Biochemist: The target is an Actinomycetes addiction module toxin of the RelE/StbE family.

Target sequence: MKIIFDTQFQADLRRLLRENPSIKHELEDLIDSIYEFEEVPESYNPHQLSHPRGMYSGYWELHLQEGKFDVILIYNYRYNIPVIRFVRIGSHNNLFHNGHR

Starting nanobody, numbered sequentially: QVQLVESGGGVVQPGRSLRLSCAASGFTSNRGQMGWYRQAPGKQRELVASIDLGGGSTNYADSVKGRFTISRDNSKNTMYLQMNSLKPEDTAVYYCARAIRGFSLVDPLLSYWGQGTQVTVSS

Folding the sequences together gives this model.
Amino acid sequence: MKIIFDTQFQADLRRLLRENPSIKHELEDLIDSIYEFEEVPESYNPHQLSHPRGMYSGYWELHLQEGKFDVILIYNYRYNIPVIRFVRIGSHNNLFHNGHR
Amino acid sequence: QVQLVESGGGVVQPGRSLRLSCAASGFTSNRGQMGWYRQAPGKQRELVASIDLGGGSTNYADSVKGRFTISRDNSKNTMYLQMNSLKPEDTAVYYCARAIRGFSLVDPLLSYWGQGTQVTVSS
């Protein structure tokens, strides 16, 4: 399994870490879990985005901070390709502009 | 709780050697990049040396190549910087750093940091 970090994901992450440094350790736990189990653990509540007009339709969303705060990570994954691509991270409002979910 | 603790700094004469240590604790993996940064007074922090914990691949700043050697001991979760032929220009606070797994040490916001250890090279 390989994890790719998009340029926009890295920019999002830098912005988020200035406001919420605790995300750093949680993100590393997620990364380590993906490498160990070769999948996103269910504890992150992963689900596929299926809104027909959404810009991320067919991508996946997971939740950090046990869903207590609005911190989501949008990723792309395709069956039979051992690659997960981290695309965005942040609040639902910042990433979806009022409901592109 | 993740923690990086540096030791081994001090005051030495030019041409002498020092060995810095960085003890790491609280990390769930021994993979990723670790390295040493330094910051001289009035200067920006610069990457001095890095090591890939998985494969042991190393990189060095041009200013220290041939004089400094980065290494690690996985059994003790400790990274080292052997600094030979020290020059006054090497005077700085030296910081141990570890990147979030999968990132390089290039971005300091994407790394964990120690408190620093002072190295002073003077006649």
């Amino acid at each position: 399994m390989k994890i790719i970090f998009d340029t926009q994901f890295q920019a999002d992450l830098r912005r988020l870490l200035r406001e919420n440094p605790s995300i750093k350790h949680e993100l590393e736990d997620l990364i380590d879990s993906i490498y160990e189990f070769e999948e996103v653990p269910e504890s992150y509540n992963p689900h596929q985005l299926s809104h027909p007009r959404g810009m991320y339709s067919g991508y996946w969303e997971l939740h950090l901070q046990e869903g207590k705060f609005d911190v989501i990570l949008i990723y792309n994954y395709r069956y039979n390709i051992p690659v997960i691509r981290f695309v965005r991270i942040g609040s639902h409002n910042n990433l979806f502009h009022n409901g592109h979910r | 709780q993740v923690q990086l603790v540096e030791s081994g700094g001090g005051v030495v004469q030019p041409g002498r050697s020092l060995r810095l240590s960085c003890a790491a604790s609280g990390f769930t993996s021994n993979r990723g990049q670790m390295g040493w940064y330094r910051q001289a007074p009035g200067k920006q922090r610069e990457l001095v040396a890095s090591i890939d914990l998985g494969g042991g691949s190393t990189n060095y700043a041009d200013s220290v190549k041939g004089r400094f050697t980065i290494s690690r001991d996985n059994s003790k979760n400790t990274m080292y910087l052997q600094m030979n032929s020290l020059k006054p220009e090497d005077t700085a606070v030296y910081y141990c750093a570890r990147a979030i797994r999968g990132f390089s040490l290039v971005d300091p916001l994407l790394s964990y940091w120690g408190q620093g250890t002072q190295v002073t090279v003077s006649s």

Every structure and binding outcome here comes from prediction, and none from measurement.

What does I100L/Y112F do?

Structural biologist: It is predicted to boost binding and becomes the incumbent. In the binder's CDR3, L100 packs against target L27 and E28, where isoleucine met K24 and E28. F112 gives up tyrosine's hydrogen bonds to target H25 and E28 but lies against both, as well as K24. Better packing may outweigh those bonds, though neither edit is isolated.

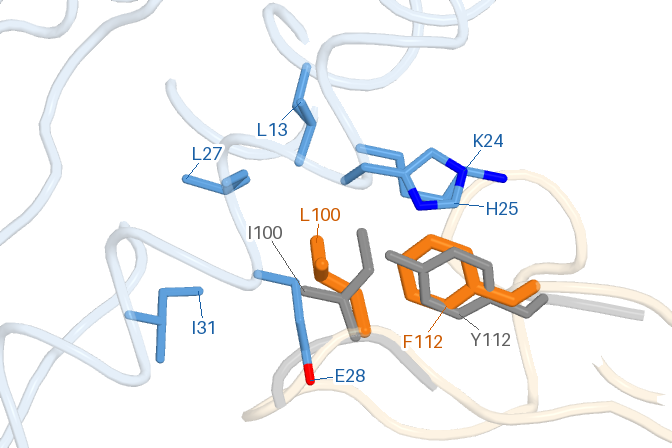
I100L/Y112F near target K24, H25, L27 and E28, with old side chains gray, new ones orange and target residues blue. Dashes in these pictures mark polar contacts in a single prediction; the text counts only contacts that most of the models share.

Biochemist: Building on that, what about L100W/R101M?

Structural biologist: Predicted binding diminishes sharply. The incumbent's R101 forms a salt bridge with target D32 and rests against I31 and Y35. The variant has no reliable pose, so crowding by tryptophan is only a guess.

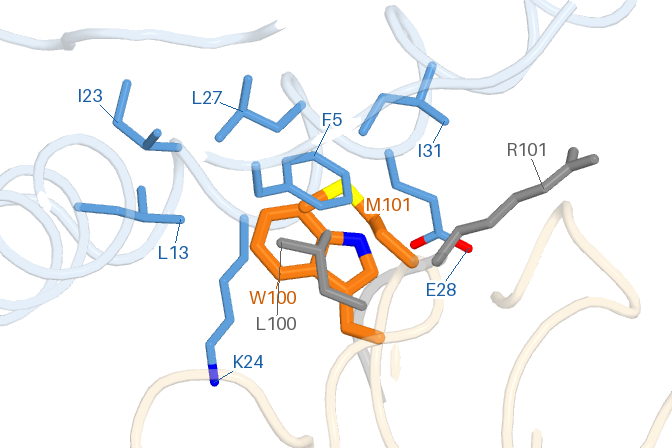
L100W/R101M beside target L27, E28 and I31.

Biochemist: And S29E/G102N?

Structural biologist: That is predicted to diminish binding greatly. CDR1 residue 29 loses its faint contact with target D32, perhaps through charge repulsion. Where glycine only grazed target F5, N102 meets F5 and hydrogen-bonds to Y35, gains that don't explain the decline.

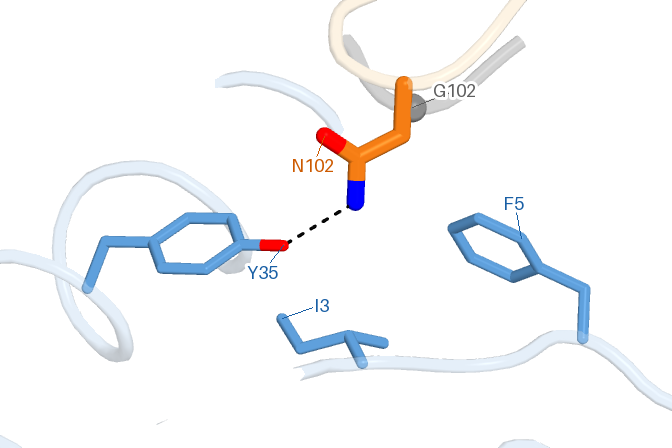
G102N with target I3, F5 and Y35.

Biochemist: How does F103H fare alone?

Structural biologist: Expected binding is much diminished. Binder F103 sits against target F5 and Q10, and histidine leaves no dependable pose. Its smaller, more polar ring probably suits that patch poorly.

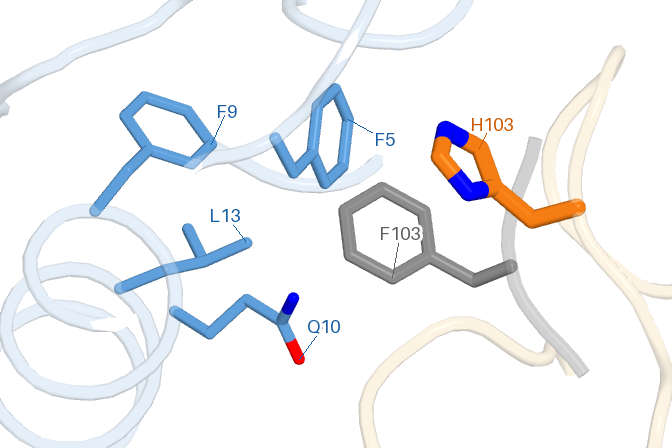
F103H among target F5, Q10 and L13.

Biochemist: What about L100V/G102S?

Structural biologist: The pair is predicted to diminish binding steeply, and its placement is uncertain. Valine may fall short of target L27, or serine may restrict a loop shape that glycine allows near target F5.

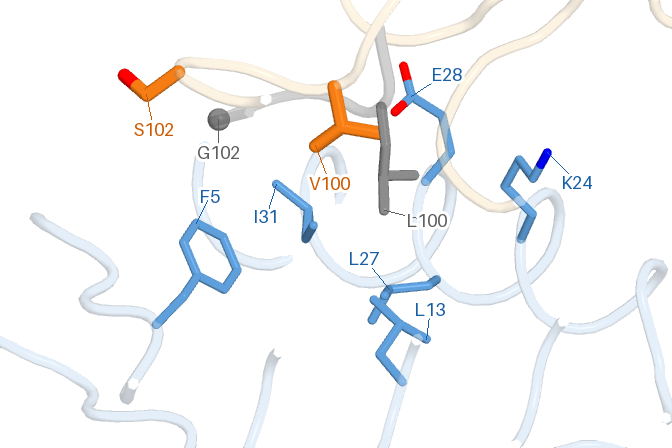
L100V/G102S laid onto the incumbent's pose, near target F5, L27 and E28.

Biochemist: And T28K/G102I?

Structural biologist: Modelled binding diminishes greatly. K28 still touches target D32 but lacks threonine's hydrogen bond. I102 reaches target I3, F5 and Y35, yet its branched side chain might strain the loop.

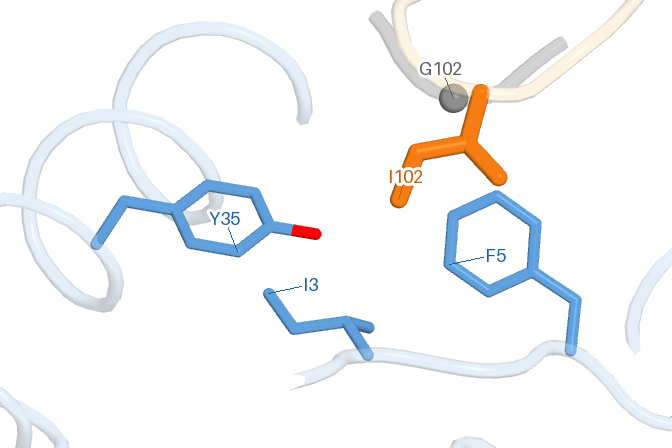
G102I beside target I3, F5 and Y35.

Biochemist: What happens with R101Y/L109W?

Structural biologist: It is predicted to diminish binding severely. Y101 keeps arginine's packing against target I31 and Y35 without the D32 salt bridge, while W109 retains target R18 but loses R14. A new bridge from binder R98 to target E28 apparently cannot compensate.

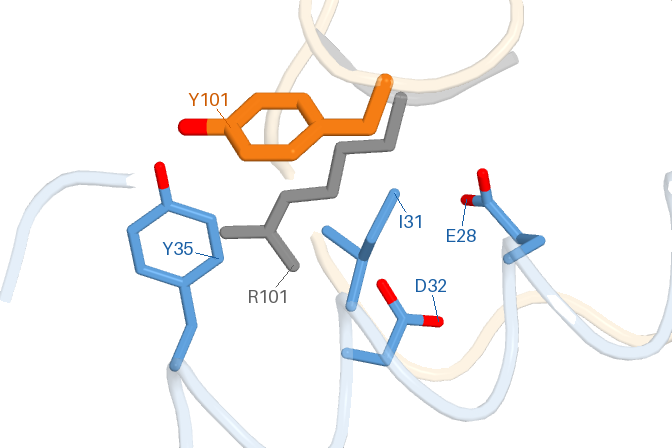
R101Y near target I31, D32 and Y35.

Biochemist: How about T28N/L100N?

Structural biologist: Predicted binding is heavily diminished, with no trustworthy pose. Polar asparagine is plausibly a poor substitute for leucine against target L27, and threonine's hydrogen bond to target D32 may also be missed.

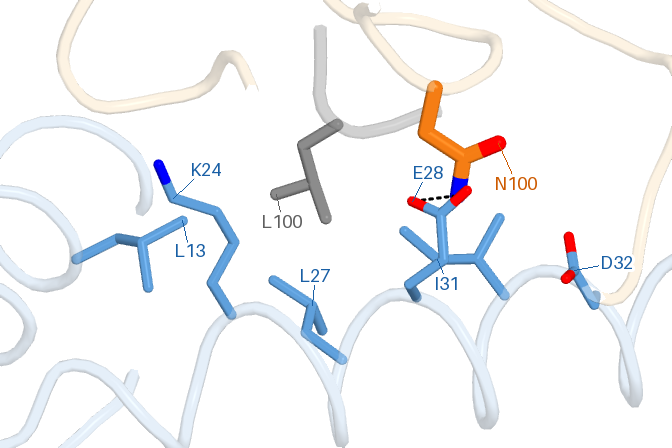
L100N with target K24, L27 and E28.

Biochemist: What does F103I/F112Y give?

Structural biologist: Greatly diminished binding is predicted. The edits remove the binder's ring beside target F5 and restore a hydroxyl near target H25 and E28. Without a settled pose, the cause stays unclear.

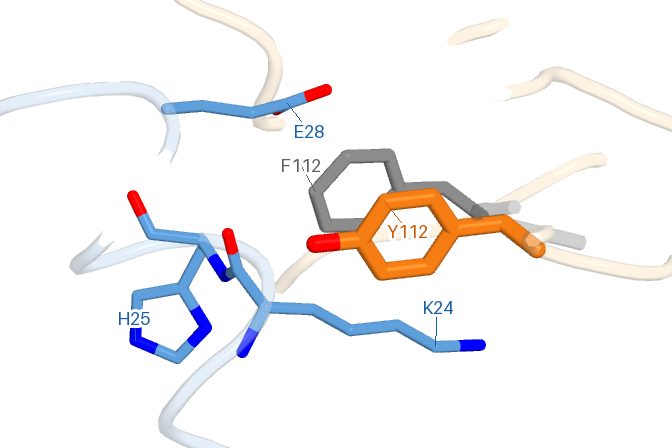
F112Y beside target K24, H25 and E28.

Biochemist: And F103D/S111Y?

Structural biologist: Predicted binding is essentially unchanged, so the incumbent stays. The pose shifts: D103 leaves target F5 and Q10 to lie against K2 and hydrogen-bond with I3 and Y35. Y111 keeps the backbone bond to target K24, while binder L109 loses its hold on K24 and R18. The gains seem to balance the losses.

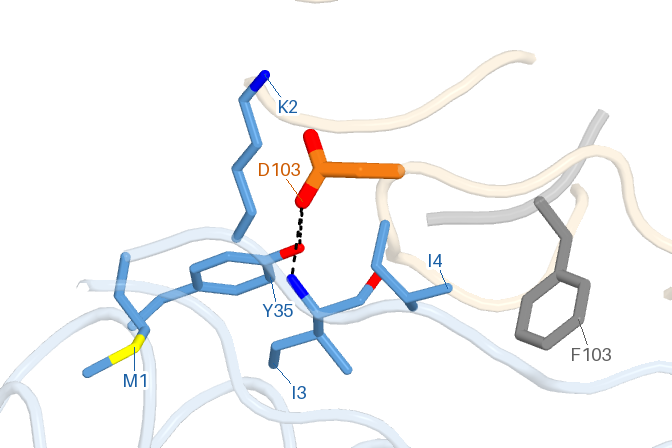
F103D near target K2, I3 and Y35, with the old binder laid onto the new pose.

Biochemist: What about R101Y/S111E?

Structural biologist: This variant is predicted to diminish binding. Y101 trades the salt bridge with target D32 for a hydrogen bond to Y35, possibly an unequal exchange. E111 preserves the backbone bond to target K24, but its charge finds no evident partner.

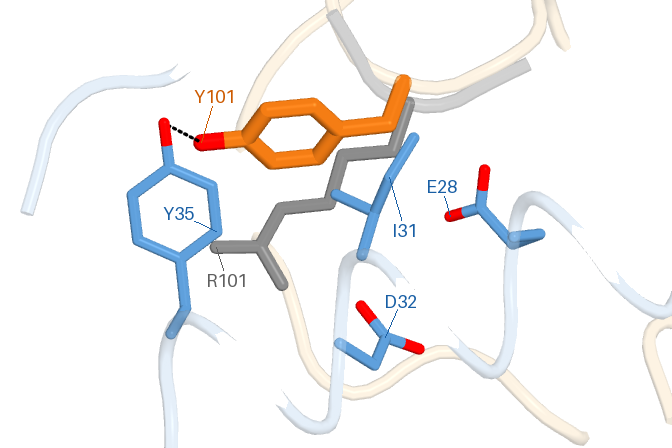
R101Y among target E28, D32 and Y35.

Biochemist: How does S29G/F112V do?

Structural biologist: Computed binding diminishes sharply, and no convincing pose emerges. Valine probably cannot cover target K24, H25 and E28 as the ring does, and glycine may loosen CDR1.

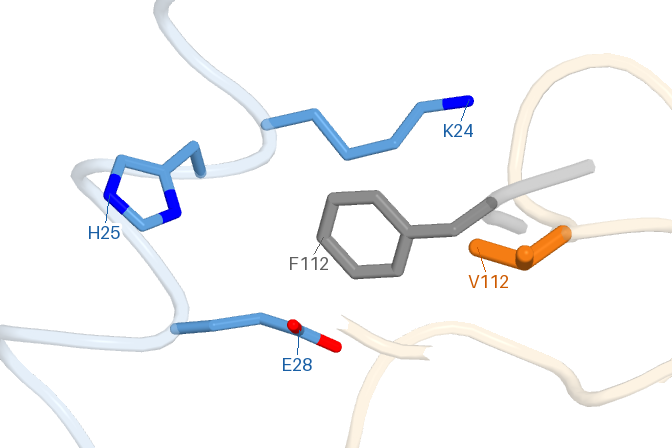
F112V with target K24, H25 and E28.

Biochemist: And L100N/L110D?

Structural biologist: Together they are predicted to diminish binding drastically. The incumbent's leucines lie against target L27 and E28, and L13 and R14, respectively. The variant cannot be placed reliably, but burying polar groups beside the target's leucines would likely be costly.

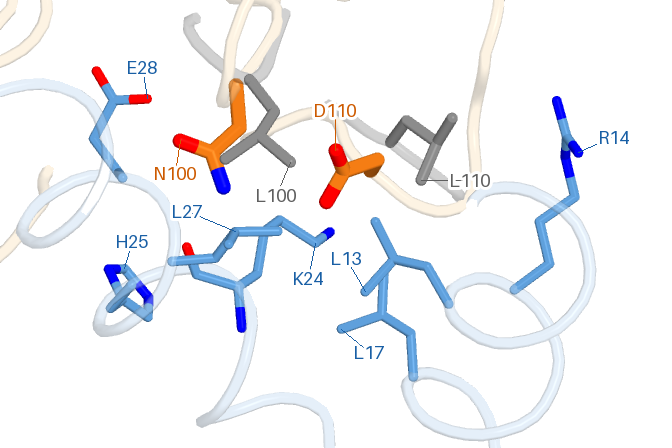
L100N/L110D laid onto the incumbent's pose, near target L13, R14, L27 and E28.

Biochemist: What about L109I/L110F?

Structural biologist: That is predicted to boost binding, and both edits carry forward. I109 exchanges target R18 for L17, keeping R14 and the backbone bond to K24. F110 adds target Q10 and L17 to leucine's contacts with L13 and R14. Together they appear to cover this helix's hydrophobic face more fully.

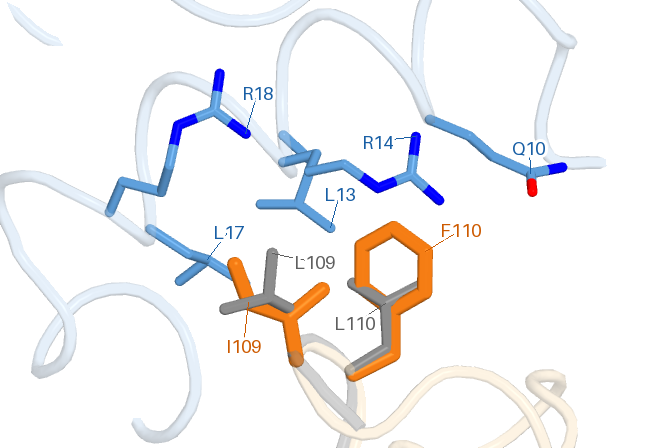
L109I/L110F beside target Q10, L13, R14 and L17.

Biochemist: What comes of R101V/F110Q?

Structural biologist: Expected binding diminishes greatly. V101 touches target E28 and I31 but loses the E28 backbone bond and D32 salt bridge. Q110 replaces broad aromatic packing with a hydrogen bond to target Q10's backbone, probably leaving L13 and L17 less covered.

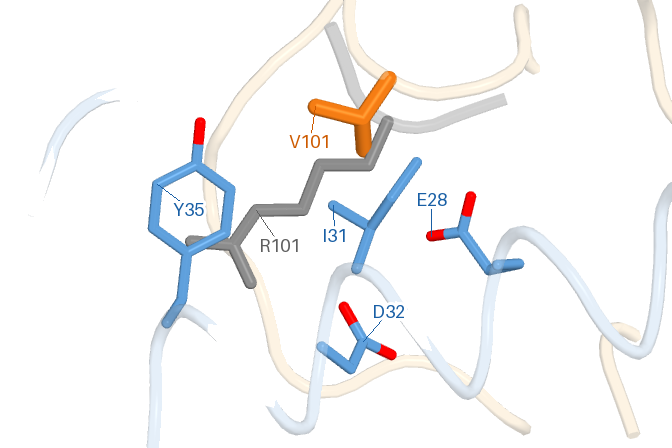
R101V near target E28, I31 and D32.

Biochemist: And R101A/F112Y?

Structural biologist: It is predicted to diminish binding. A101 keeps the backbone bond to target E28 but loses I31, D32 and Y35. Y112 gains hydrogen bonds to target K24 and E28 while giving up packing against H25 and E28. Lost packing may outweigh the polar gains.

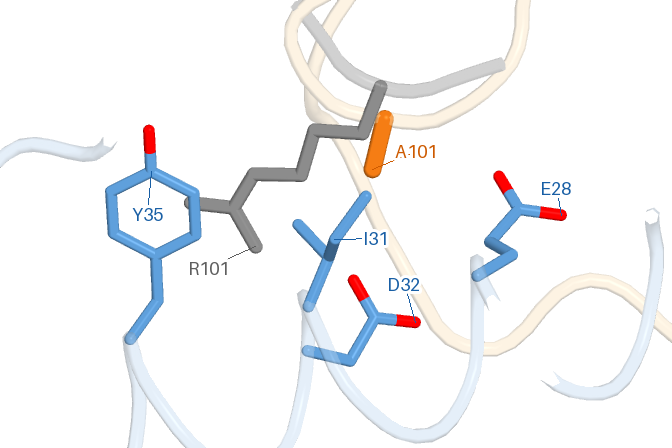
R101A with target E28, I31, D32 and Y35.

Biochemist: How about I109L/F112L?

Structural biologist: Modelled binding is severely diminished, leaving the pose unresolved. Earlier incumbents accommodate L109, so suspicion falls on losing the binder's ring against target K24, H25 and E28, though that edit isn't isolated.

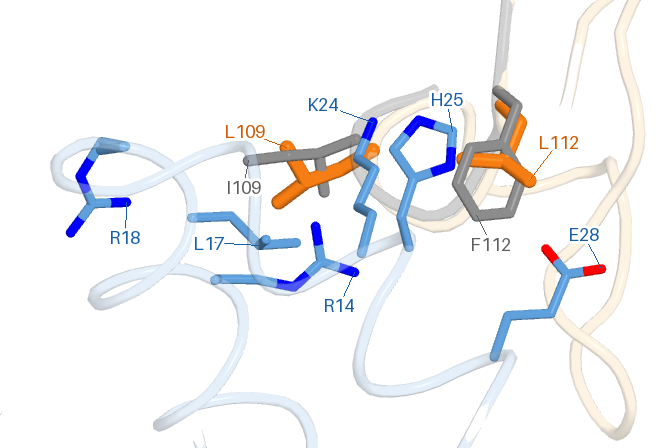
I109L/F112L near target R14, L17, K24 and H25.

Biochemist: What does R101P do alone?

Structural biologist: Proline is predicted to boost binding and joins the incumbent. It nestles against target E28 and I31, despite surrendering arginine's E28 backbone bond, D32 salt bridge and Y35 contact. Binder V2 and F27 now reach target E28, and V2 swaps packing for a backbone bond to target H25. The salt bridge is thus dispensable, perhaps because proline holds CDR3 in a suitable shape.

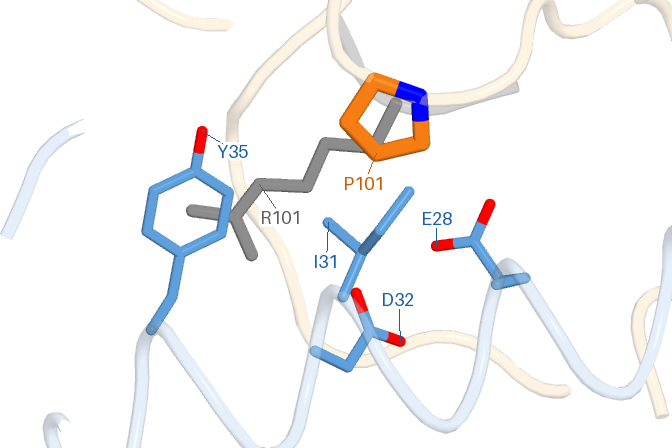
R101P beside target E28, I31 and D32.

Biochemist: And T28K/S111D?

Structural biologist: Predicted binding diminishes steeply, with no credible pose. Binder T28 and S111 make backbone hydrogen bonds to target D32 and K24, which new side chains could in principle preserve, so the contacts don't explain this result.

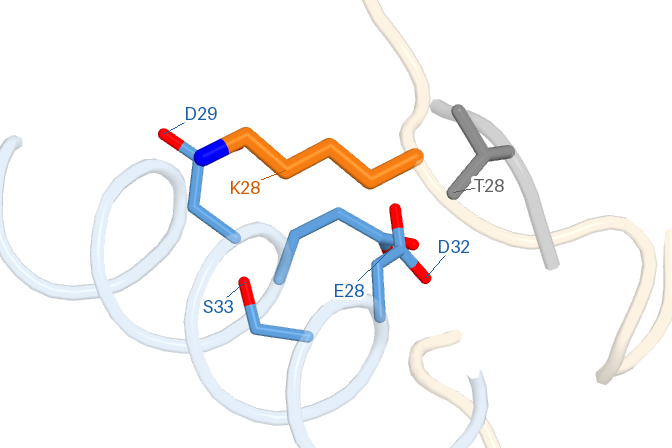
T28K laid onto the incumbent's pose, near target E28, D29 and D32.

Biochemist: Which design is best overall?

Structural biologist: The one carrying I100L/R101P/L109I/L110F/Y112F. These edits are predicted to boost binding greatly over the start, although the modelled interface is only moderately confident.

Final sequence: QVQLVESGGGVVQPGRSLRLSCAASGFTSNRGQMGWYRQAPGKQRELVASIDLGGGSTNYADSVKGRFTISRDNSKNTMYLQMNSLKPEDTAVYYCARALPGFSLVDPIFSFWGQGTQVTVSS

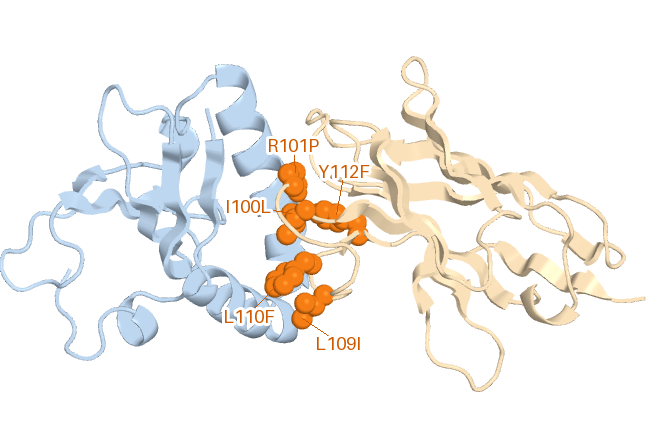
The final complex, with the target pale blue, the binder pale orange and side chains differing from the start as orange spheres.

Biochemist: So what does this target want from a binder?

Structural biologist: The predictions favor a largely hydrophobic CDR3 spread across the target's helices. That means leucine at 100 against target K24, L27 and E28, proline at 101 against E28 and I31, and isoleucine at 109 with phenylalanine at 110 around L13, R14 and L17. Phenylalanine is also favored at 103, beside target F5, Q10 and L13, and at 112, over K24, H25 and E28.

Polar contacts surround that core. Binder R98 and D107 form salt bridges with target E28 and R14, while backbone bonds link binder T28 and S29 to target D32, and binder I109 and S111 to target K24.

The predictions disfavor histidine at binder position 103, and aspartate there breaks even only in a paired variant with a shifted pose. They also argue against polar residues at 100 or 110, smaller side chains at 112, and replacing T28 or G102, though those warnings all rest on paired edits.